The starting design was an 88-residue minibinder that laid its first helix and first strand against the transcription factor Pcc1 from Pneumocystis.

Target sequence: MSQSFIKFDHIIDISIPFPTEQLASQVAAVLSVDLELKKHLVYREIRVDGLYFSVVFQSNDLKVLRVSVDSFLDNIILIIRTVNECGDL

Starting design: NLYEYVEKAIEFLKKFIRASFDEEEDDEKVRWTFDLLLVRDDGENEIFFRRVKRIKAGEDEEEEEEEIKFNPEDEEDIEAALERLLLQ

Co-folded model of the target and the binder:
Amino acid sequence: MSQSFIKFDHIIDISIPFPTEQLASQVAAVLSVDLELKKHLVYREIRVDGLYFSVVFQSNDLKVLRVSVDSFLDNIILIIRTVNECGDL
Amino acid sequence: NLYEYVEKAIEFLKKFIRASFDEEEDDEKVRWTFDLLLVRDDGENEIFFRRVKRIKAGEDEEEEEEEIKFNPEDEEDIEAALERLLLQ
Repeated sequence: MSQSFIKFDHIIDISIPFPTEQLASQVAAVLSVDLELKKHLVYREIRVDGLYFSVVFQSNDLKVLRVSVDSFLDNIILIIRTVNECGDL
Repeated sequence: NLYEYVEKAIEFLKKFIRASFDEEEDDEKVRWTFDLLLVRDDGENEIFFRRVKRIKAGEDEEEEEEEIKFNPEDEEDIEAALERLLLQ
């Protein structure tokens, strides 16, 4: 049973269509390993449904939220470029 | 290239989110949904970008919605779309 009434002041929800389900899943897997350093300051949840990659961010600190979202999107771009440069391994 | 369009769409999203933060006052709550929807049609790829800004978390009144289309394979179209959003 989830605690749906625990609320952060700031919430950003993002949904992105990927060209393949495999790429969406690969990106999600990499990023899921990467972010445990800041769990006290920002809540993040990643979901993949078909071609759509979704993430929700919540935080009480707007500056932390801004940085976390920006860094997350940079990391997605890096992963996509790495997969593209290495070809389909 | 299929990877390039998603990369460019994310770069657009990143720029738009940064601009959205630059417009916000320190004491306002941020409640935003950013949806990118890919629609593929004969000879045309379009991404619908939609931001829903929820100004008051309670009951609702002031949901603002912005919607724009751009061709993710055309850098000039992306830049024009971003410029329109930032100047409004």

The binder's helix covered a hydrophobic surface including target Ile16, Leu73, Ile77 and Ile80, with salt bridges to target Arg66, Asp70, Asp74 and Arg81 alongside. Its strand paired, backbone to backbone, with target Ile11, Asp13 and Ser15. All structures and binding effects described here were computed, not measured.

## Trial 1: Positions 28 and 38

Glu28Gln/Leu38Lys left predicted binding essentially unchanged. Binder residue 28 only grazed target His10 in either form. Lys38 rested on target Pro17 as leucine had, probably because lysine's hydrocarbon stem can serve for a small nonpolar contact. The starting sequence remained the working design.

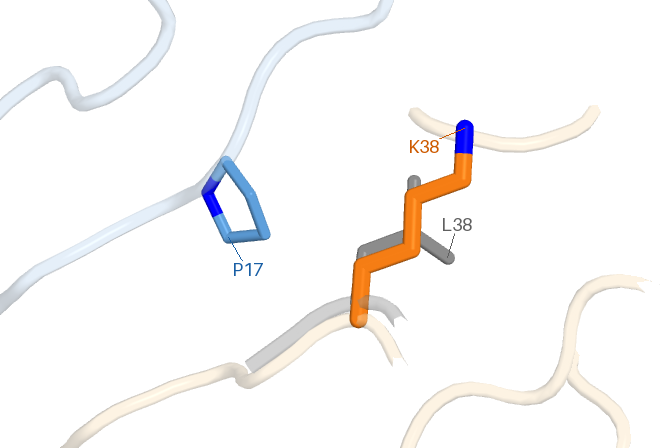
Leu38Lys beside target Pro17, with the old side chain in gray, the new in orange and target residues in blue. Throughout, dashed lines are the polar contacts of just the one model drawn; a bond that most other predictions lack is treated as absent in the text.

## Trial 2: Two arginines and a leucine

Arg18Leu/Arg31Tyr/Leu37Ser ranked about level with the working design and was not kept. Leu18 exchanged a salt bridge to target Asp70 for packing against that residue and Arg66. Tyr31 still lay on target Ile11 but lost arginine's hydrogen bond to the Asp9 backbone, while position 37 remained peripheral. Both arginine interactions appeared dispensable here.

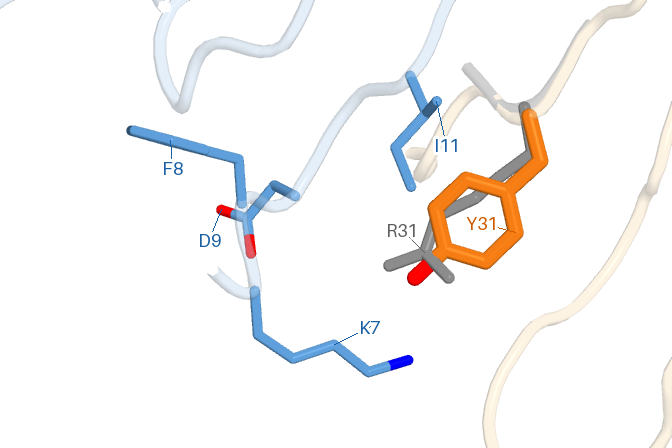
Arg31Tyr near target Asp9 and Ile11.

## Trial 3: The strand's inner face

With Tyr5Gln/Phe34Leu/Leu36His, the modelled interface deteriorated. Gln5 left target Pro19, Leu34 lost the ring's packing on target Ile12 and Ile14, and His36 no longer covered target Ile16 and Pro17. Backbone bonds to target Ile11 and Ser15 also disappeared. Smaller or more polar side chains apparently loosened the strand, and the mutations were dropped.

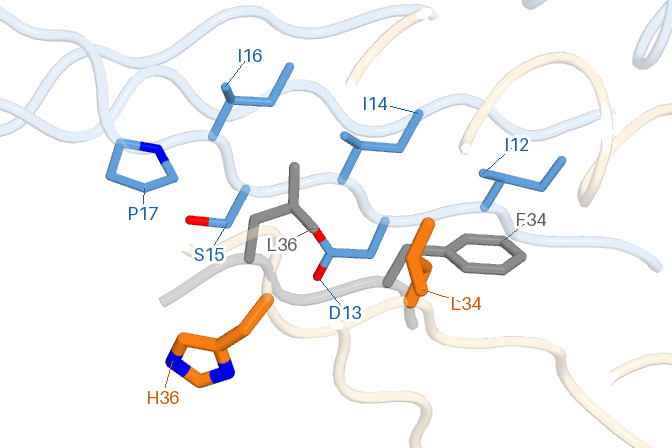
Phe34Leu and Leu36His along target Ile12 to Pro17.

## Trial 4: Positions 5, 10 and 38

Tyr5Leu/Ile10Gln/Leu38Met greatly reduced predicted binding. Gln10 placed an amide among target Ile16, Ile76 and Ile77 and lost touch with Leu73. Burying a polar group without partners is costly, which may explain the rejection, although Leu5 also let go of target Pro19 and Met38 scarcely reached Pro17.

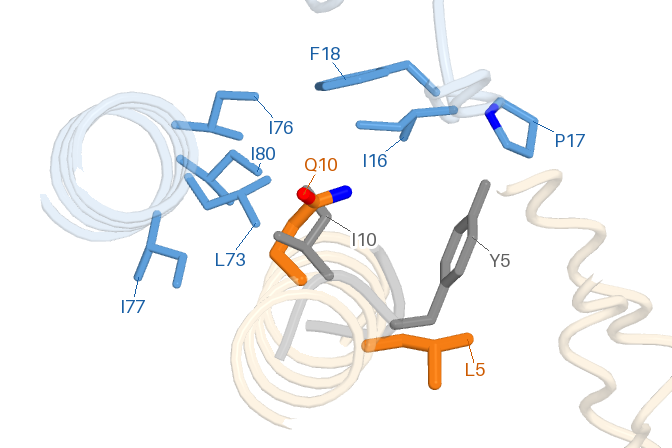
Ile10Gln and Tyr5Leu facing target Ile16, Phe18, Leu73, Ile76 and Ile77.

## Trial 5: Positions 10 and 34

Ile10Val/Phe34Gln ranked higher and became the working design. Val10, though smaller, kept isoleucine's hydrophobic partners. The larger change was in the strand's register, meaning which residues pair across the sheet: the backbone of residue 34 now bonded to target Ile11 and Asp13 instead of Asp13 and Ser15.

This two-residue slide put binder Leu36 on target Ile12 and Ile14, where Phe34 had been, and brought binder Trp32 against target Leu62, while binder Val30 lost its backbone bonds. The new register may have fitted better, but neither mutation was tested alone.

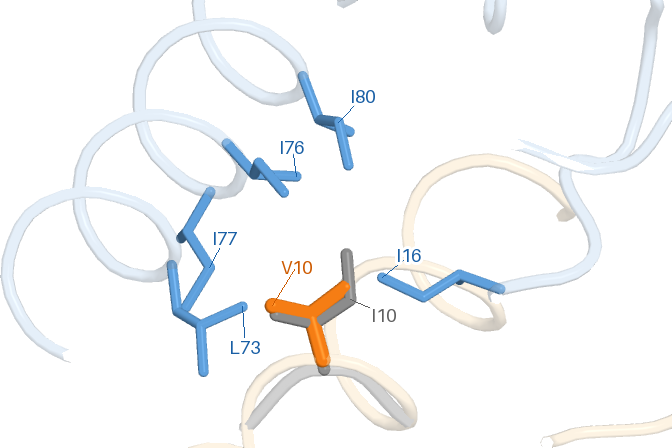
Ile10Val among target Ile16, Leu73, Ile76, Ile77 and Ile80.

## Trial 6: Positions 6, 35 and 36

Predicted binding improved with Val6Leu/Asp35Lys/Leu36Trp, and all three mutations were carried forward. Leu6 offered more nonpolar surface to the same target residues, Phe18, Pro19 and Ile80. Lys35 only brushed target Asp13, but removed a negative charge from beside it. Trp36 preserved the backbone pairing and lay on target Ile12, while binder Ile17 took up Ile14. Fuller packing and reduced repulsion could both have contributed.

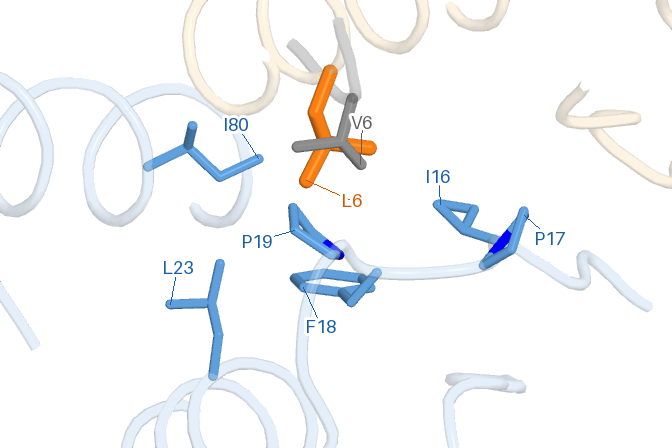
Val6Leu near target Phe18, Pro19 and Ile80.

## Trial 7: The loop and position 34

Glu24Leu/Glu28Ala/Gln34Leu ranked far lower and was discarded. The two binder loop positions made only glancing contacts before and after. Leu34, however, paired with target Asp13 and Ser15, returning the strand to its starting register. In the binder's helix, Tyr3 lost target Pro19 and Val10 lost Ile16, suggesting that the slide disturbed the whole fit.

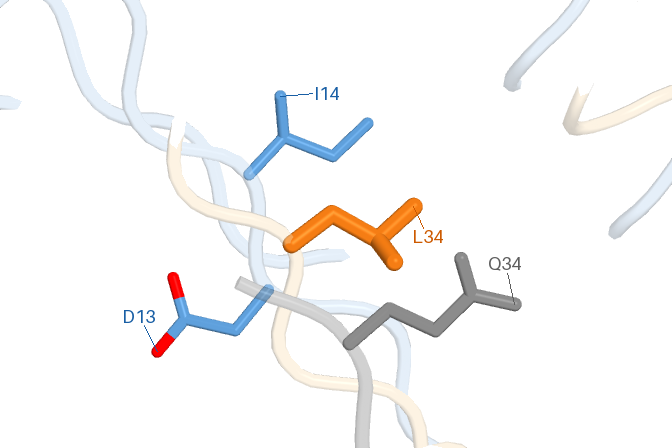
Gln34Leu near target Asp13 and Ile14, with the old binder laid onto the new pose.

## Trial 8: Positions 13 and 24

For Leu13Lys/Glu24Asp, predicted binding was sharply reduced, and the pair was not kept. The complex could not be modelled with confidence, so the new contacts were unknown. Binder Leu13 had rested on target Ile16, whereas Glu24 had hardly met target Leu62. A charge introduced onto the hydrophobic face was therefore the likelier cause.

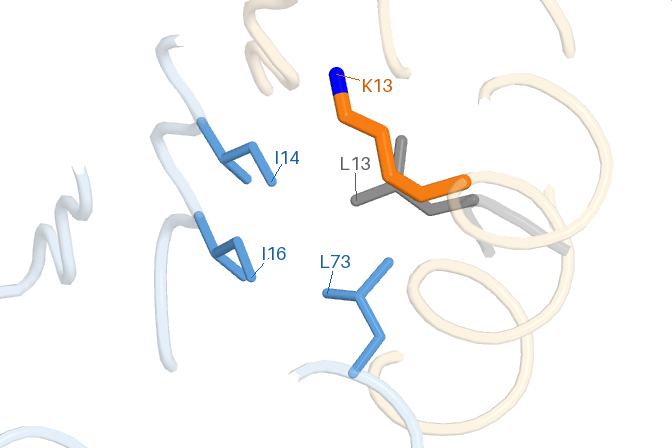
Leu13Lys near target Ile14, Ile16 and Leu73.

## Trial 9: Positions 18 and 25

The modelled interface deteriorated markedly with Arg18His/Glu25Asp, leaving the working design in place. His18 touched target Arg66 but gave up the bridge to Asp70, and Asp25 lost a faint contact with target Leu62. Binder Arg31 and Trp32 also parted from target Asp9 and Leu65, respectively. Leucine had removed the Asp70 bridge without evident harm in trial 2, so that loss alone was an unconvincing explanation.

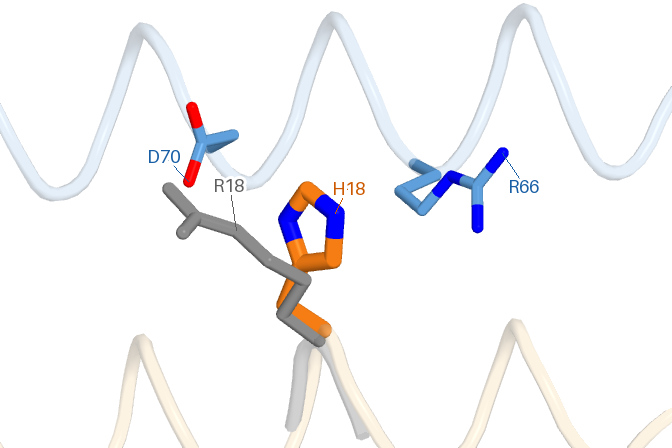
Arg18His beside target Arg66 and Asp70.

## Trial 10: Positions 7, 17 and 35

Glu7Ser/Ile17Ala/Lys35Phe ranked much lower and was set aside. Ser7 could not keep the salt bridge to target Arg81, and Ala17 was too short to reach target Ile12 and Ile14. Phe35 covered those isoleucines and took over the backbone bonds to target Asp13 and Ser15, shifting the register again. Its new packing apparently did not compensate for the weakened helix contacts and displaced strand.

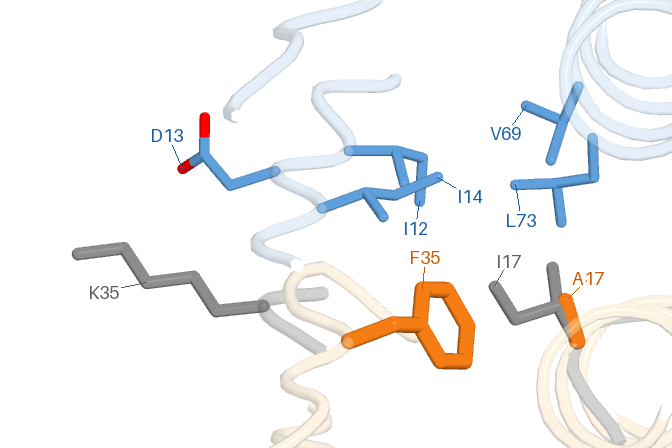
Lys35Phe and Ile17Ala near target Ile12, Asp13 and Ile14.

## Trial 11: Positions 34 and 41

Gln34Leu/Asp41Glu caused a large reduction in predicted binding and was rejected. Binder residue 41 had no stable contact in either form, which pointed to Leu34. As in trial 7, the strand slid back and the helix lost contacts with target Ile16 and Pro19. Leu34 did pack on target Ile14, suggesting that a hydrophobic residue here drew the strand into its former register.

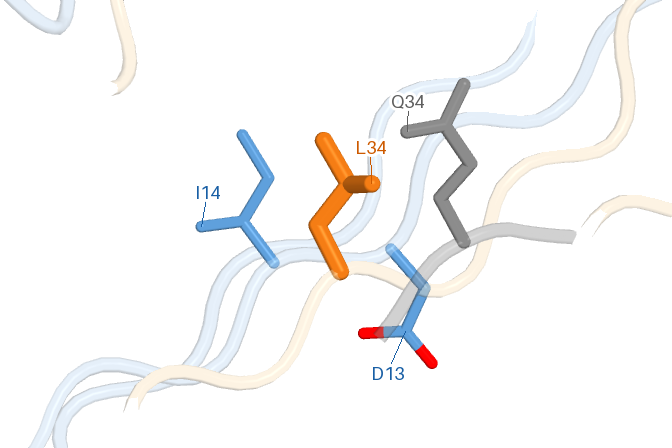
Gln34Leu by target Asp13 and Ile14, with the old binder superimposed on the new pose.

## Trial 12: Positions 11, 30 and 37

The Glu11Arg/Val30Asn/Leu37Gln variant ranked lower and was not adopted. Arg11 still lay against target Ile77, but replaced the salt bridge to target Arg81 with a like charge. Asn30 remained marginal, and Gln37 loosened its contact with target Ser15. The charge reversal offered the simplest explanation.

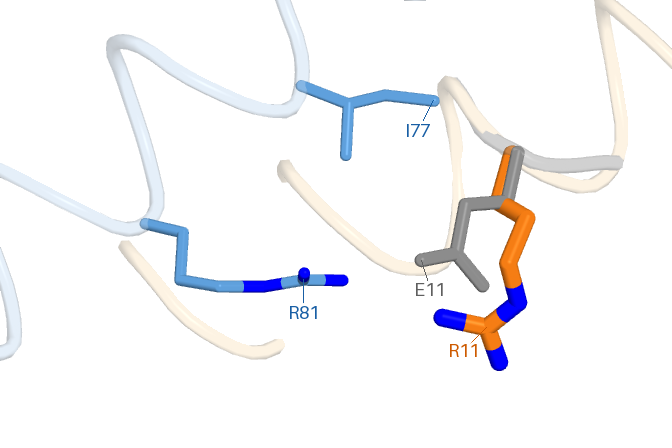
Glu11Arg near target Ile77 and Arg81.

## Trial 13: Positions 32, 34 and 40

With Trp32Ile/Gln34Leu/Arg40Glu, the modelled interface deteriorated severely. Ile32 lacked the indole's packing on target His10, Leu62 and Leu65, Glu40 left target Pro17, and the strand again took its starting register. Since the other Gln34Leu variants had fallen steeply too, the costs at positions 32 and 40 could not be judged. None was retained.

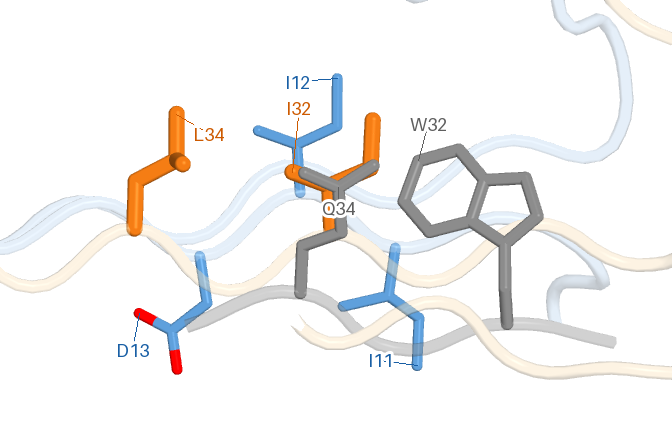
Trp32Ile and Gln34Leu along target Ile11 to Asp13, with the old binder overlaid on the new pose.

## Trial 14: Positions 10, 34 and 37

Val10Leu/Gln34Phe/Leu37Gln ranked far below the working design, which stayed as it was. Phe34 held the newer register and touched target Ile12, so hydrophobicity here did not always force a slide. Gln37 stayed on target Ser15. Leu10 lost target Leu73, and binder Leu13 moved from target Ile16 to Leu73. Leucine's different branching may have unsettled the helix, but these modest changes did not clearly explain so large a fall.

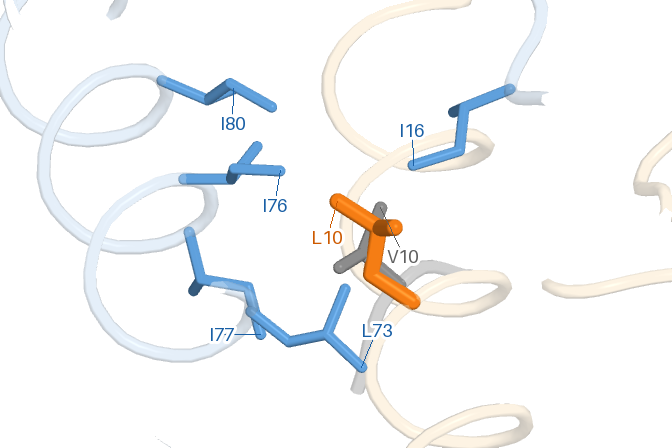
Val10Leu among target Ile16, Leu73, Ile76 and Ile77.

## Trial 15: Positions 32, 35 and 37

Predicted binding was strongly reduced by Trp32Leu/Lys35Arg/Leu37Phe, and the mutations were dropped. Arg35 and Phe37 lay against target Asp13 and Ser15, respectively. Leu32 still reached target His10 and Leu62, but lost Leu65 and the backbone bond to Asp9. Binder Ile17 and Trp36 also withdrew from target Ile12. The broad indole had probably anchored this end of the strand better.

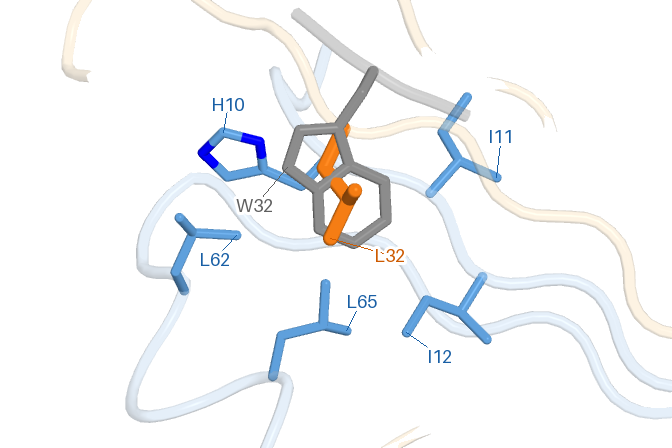
Trp32Leu near target His10, Leu62 and Leu65.

## Trial 16: Positions 17 and 24

Ile17Trp/Glu24Asn ranked far lower and was not carried forward. Trp17 kept target Ile12, left Ile14 and spread onto Arg66, Val69 and Asp70, while Asn24 lost only a slight contact. Meanwhile binder Trp32 came away from target His10, Leu62 and Leu65. The added bulk seemed to gain local contacts at the expense of that anchor.

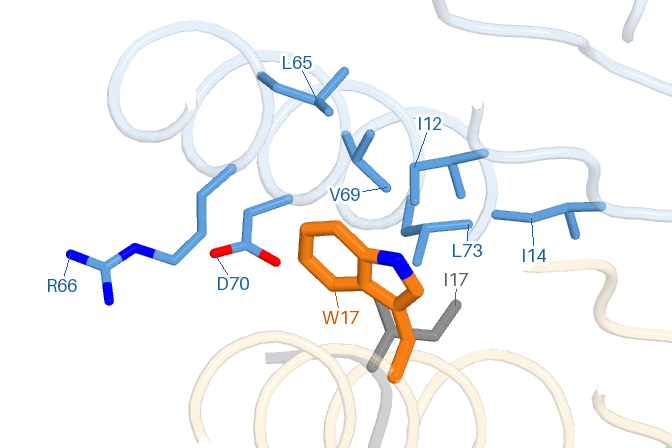
Ile17Trp among target Ile12, Ile14, Arg66, Val69 and Asp70.

## Trial 17: Positions 2, 18 and 29

The modelled interface improved with Leu2Glu/Arg18Leu/Lys29Glu, which became the working design. Glu2 stayed on target Pro19, and binder residue 29 remained out of contact. Leu18 traded its predecessor's salt bridge for packing on target Arg66 and Asp70, while binder Lys14 formed salt bridges with Asp70 and Asp74. Because Arg18Leu had also appeared in a neutral trial, and the glutamates added no contacts, the source of the gain was unclear.

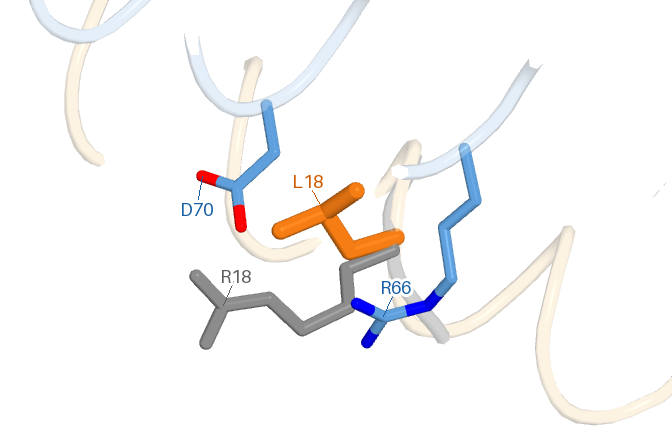
Arg18Leu against target Arg66 and Asp70.

## What the target asks of a binder

The design from trial 17 was the best overall, ranking far above the start with a confidently predicted interface. It carried Leu2Glu/Val6Leu/Ile10Val/Arg18Leu/Lys29Glu/Phe34Gln/Asp35Lys/Leu36Trp.

Final design: NEYEYLEKAVEFLKKFILASFDEEEDDEEVRWTQKWLLVRDDGENEIFFRRVKRIKAGEDEEEEEEEIKFNPEDEEDIEAALERLLLQ

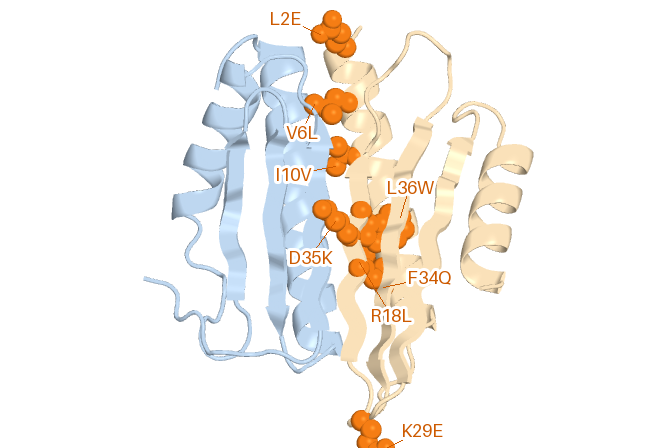
The final complex, with the target in pale blue, the binder in pale orange and side chains that differ from the start as orange spheres.

The predictions favored a helix with a closely fitted hydrophobic face: leucine at binder position 6 against target Phe18, Pro19 and Ile80, valine at 10 and leucine at 13 against Ile16, and isoleucine at 17 against Ile14. Binder Phe21, never varied, covered target Ile12, Leu65 and Val69. Complementary charges lined the rim, with binder Glu7 and Glu11 meeting target Arg81, Lys14 meeting Asp70 and Asp74, and Asp22 meeting Arg66. Binder position 18 accepted leucine.

In the strand, the predictions favored the shifted register, with binder Trp32 on target His10, Leu62 and Leu65, Gln34 paired with Ile11 and Asp13, Lys35 beside Asp13, and Trp36 on Ile12. Although mutations were always tested in groups, the lower-ranked variants suggested what to avoid at binder positions: polar or charged groups at 10 and 13, a much smaller or larger residue at 17, a positive charge at 11, a smaller side chain at 32, and leucine at 34.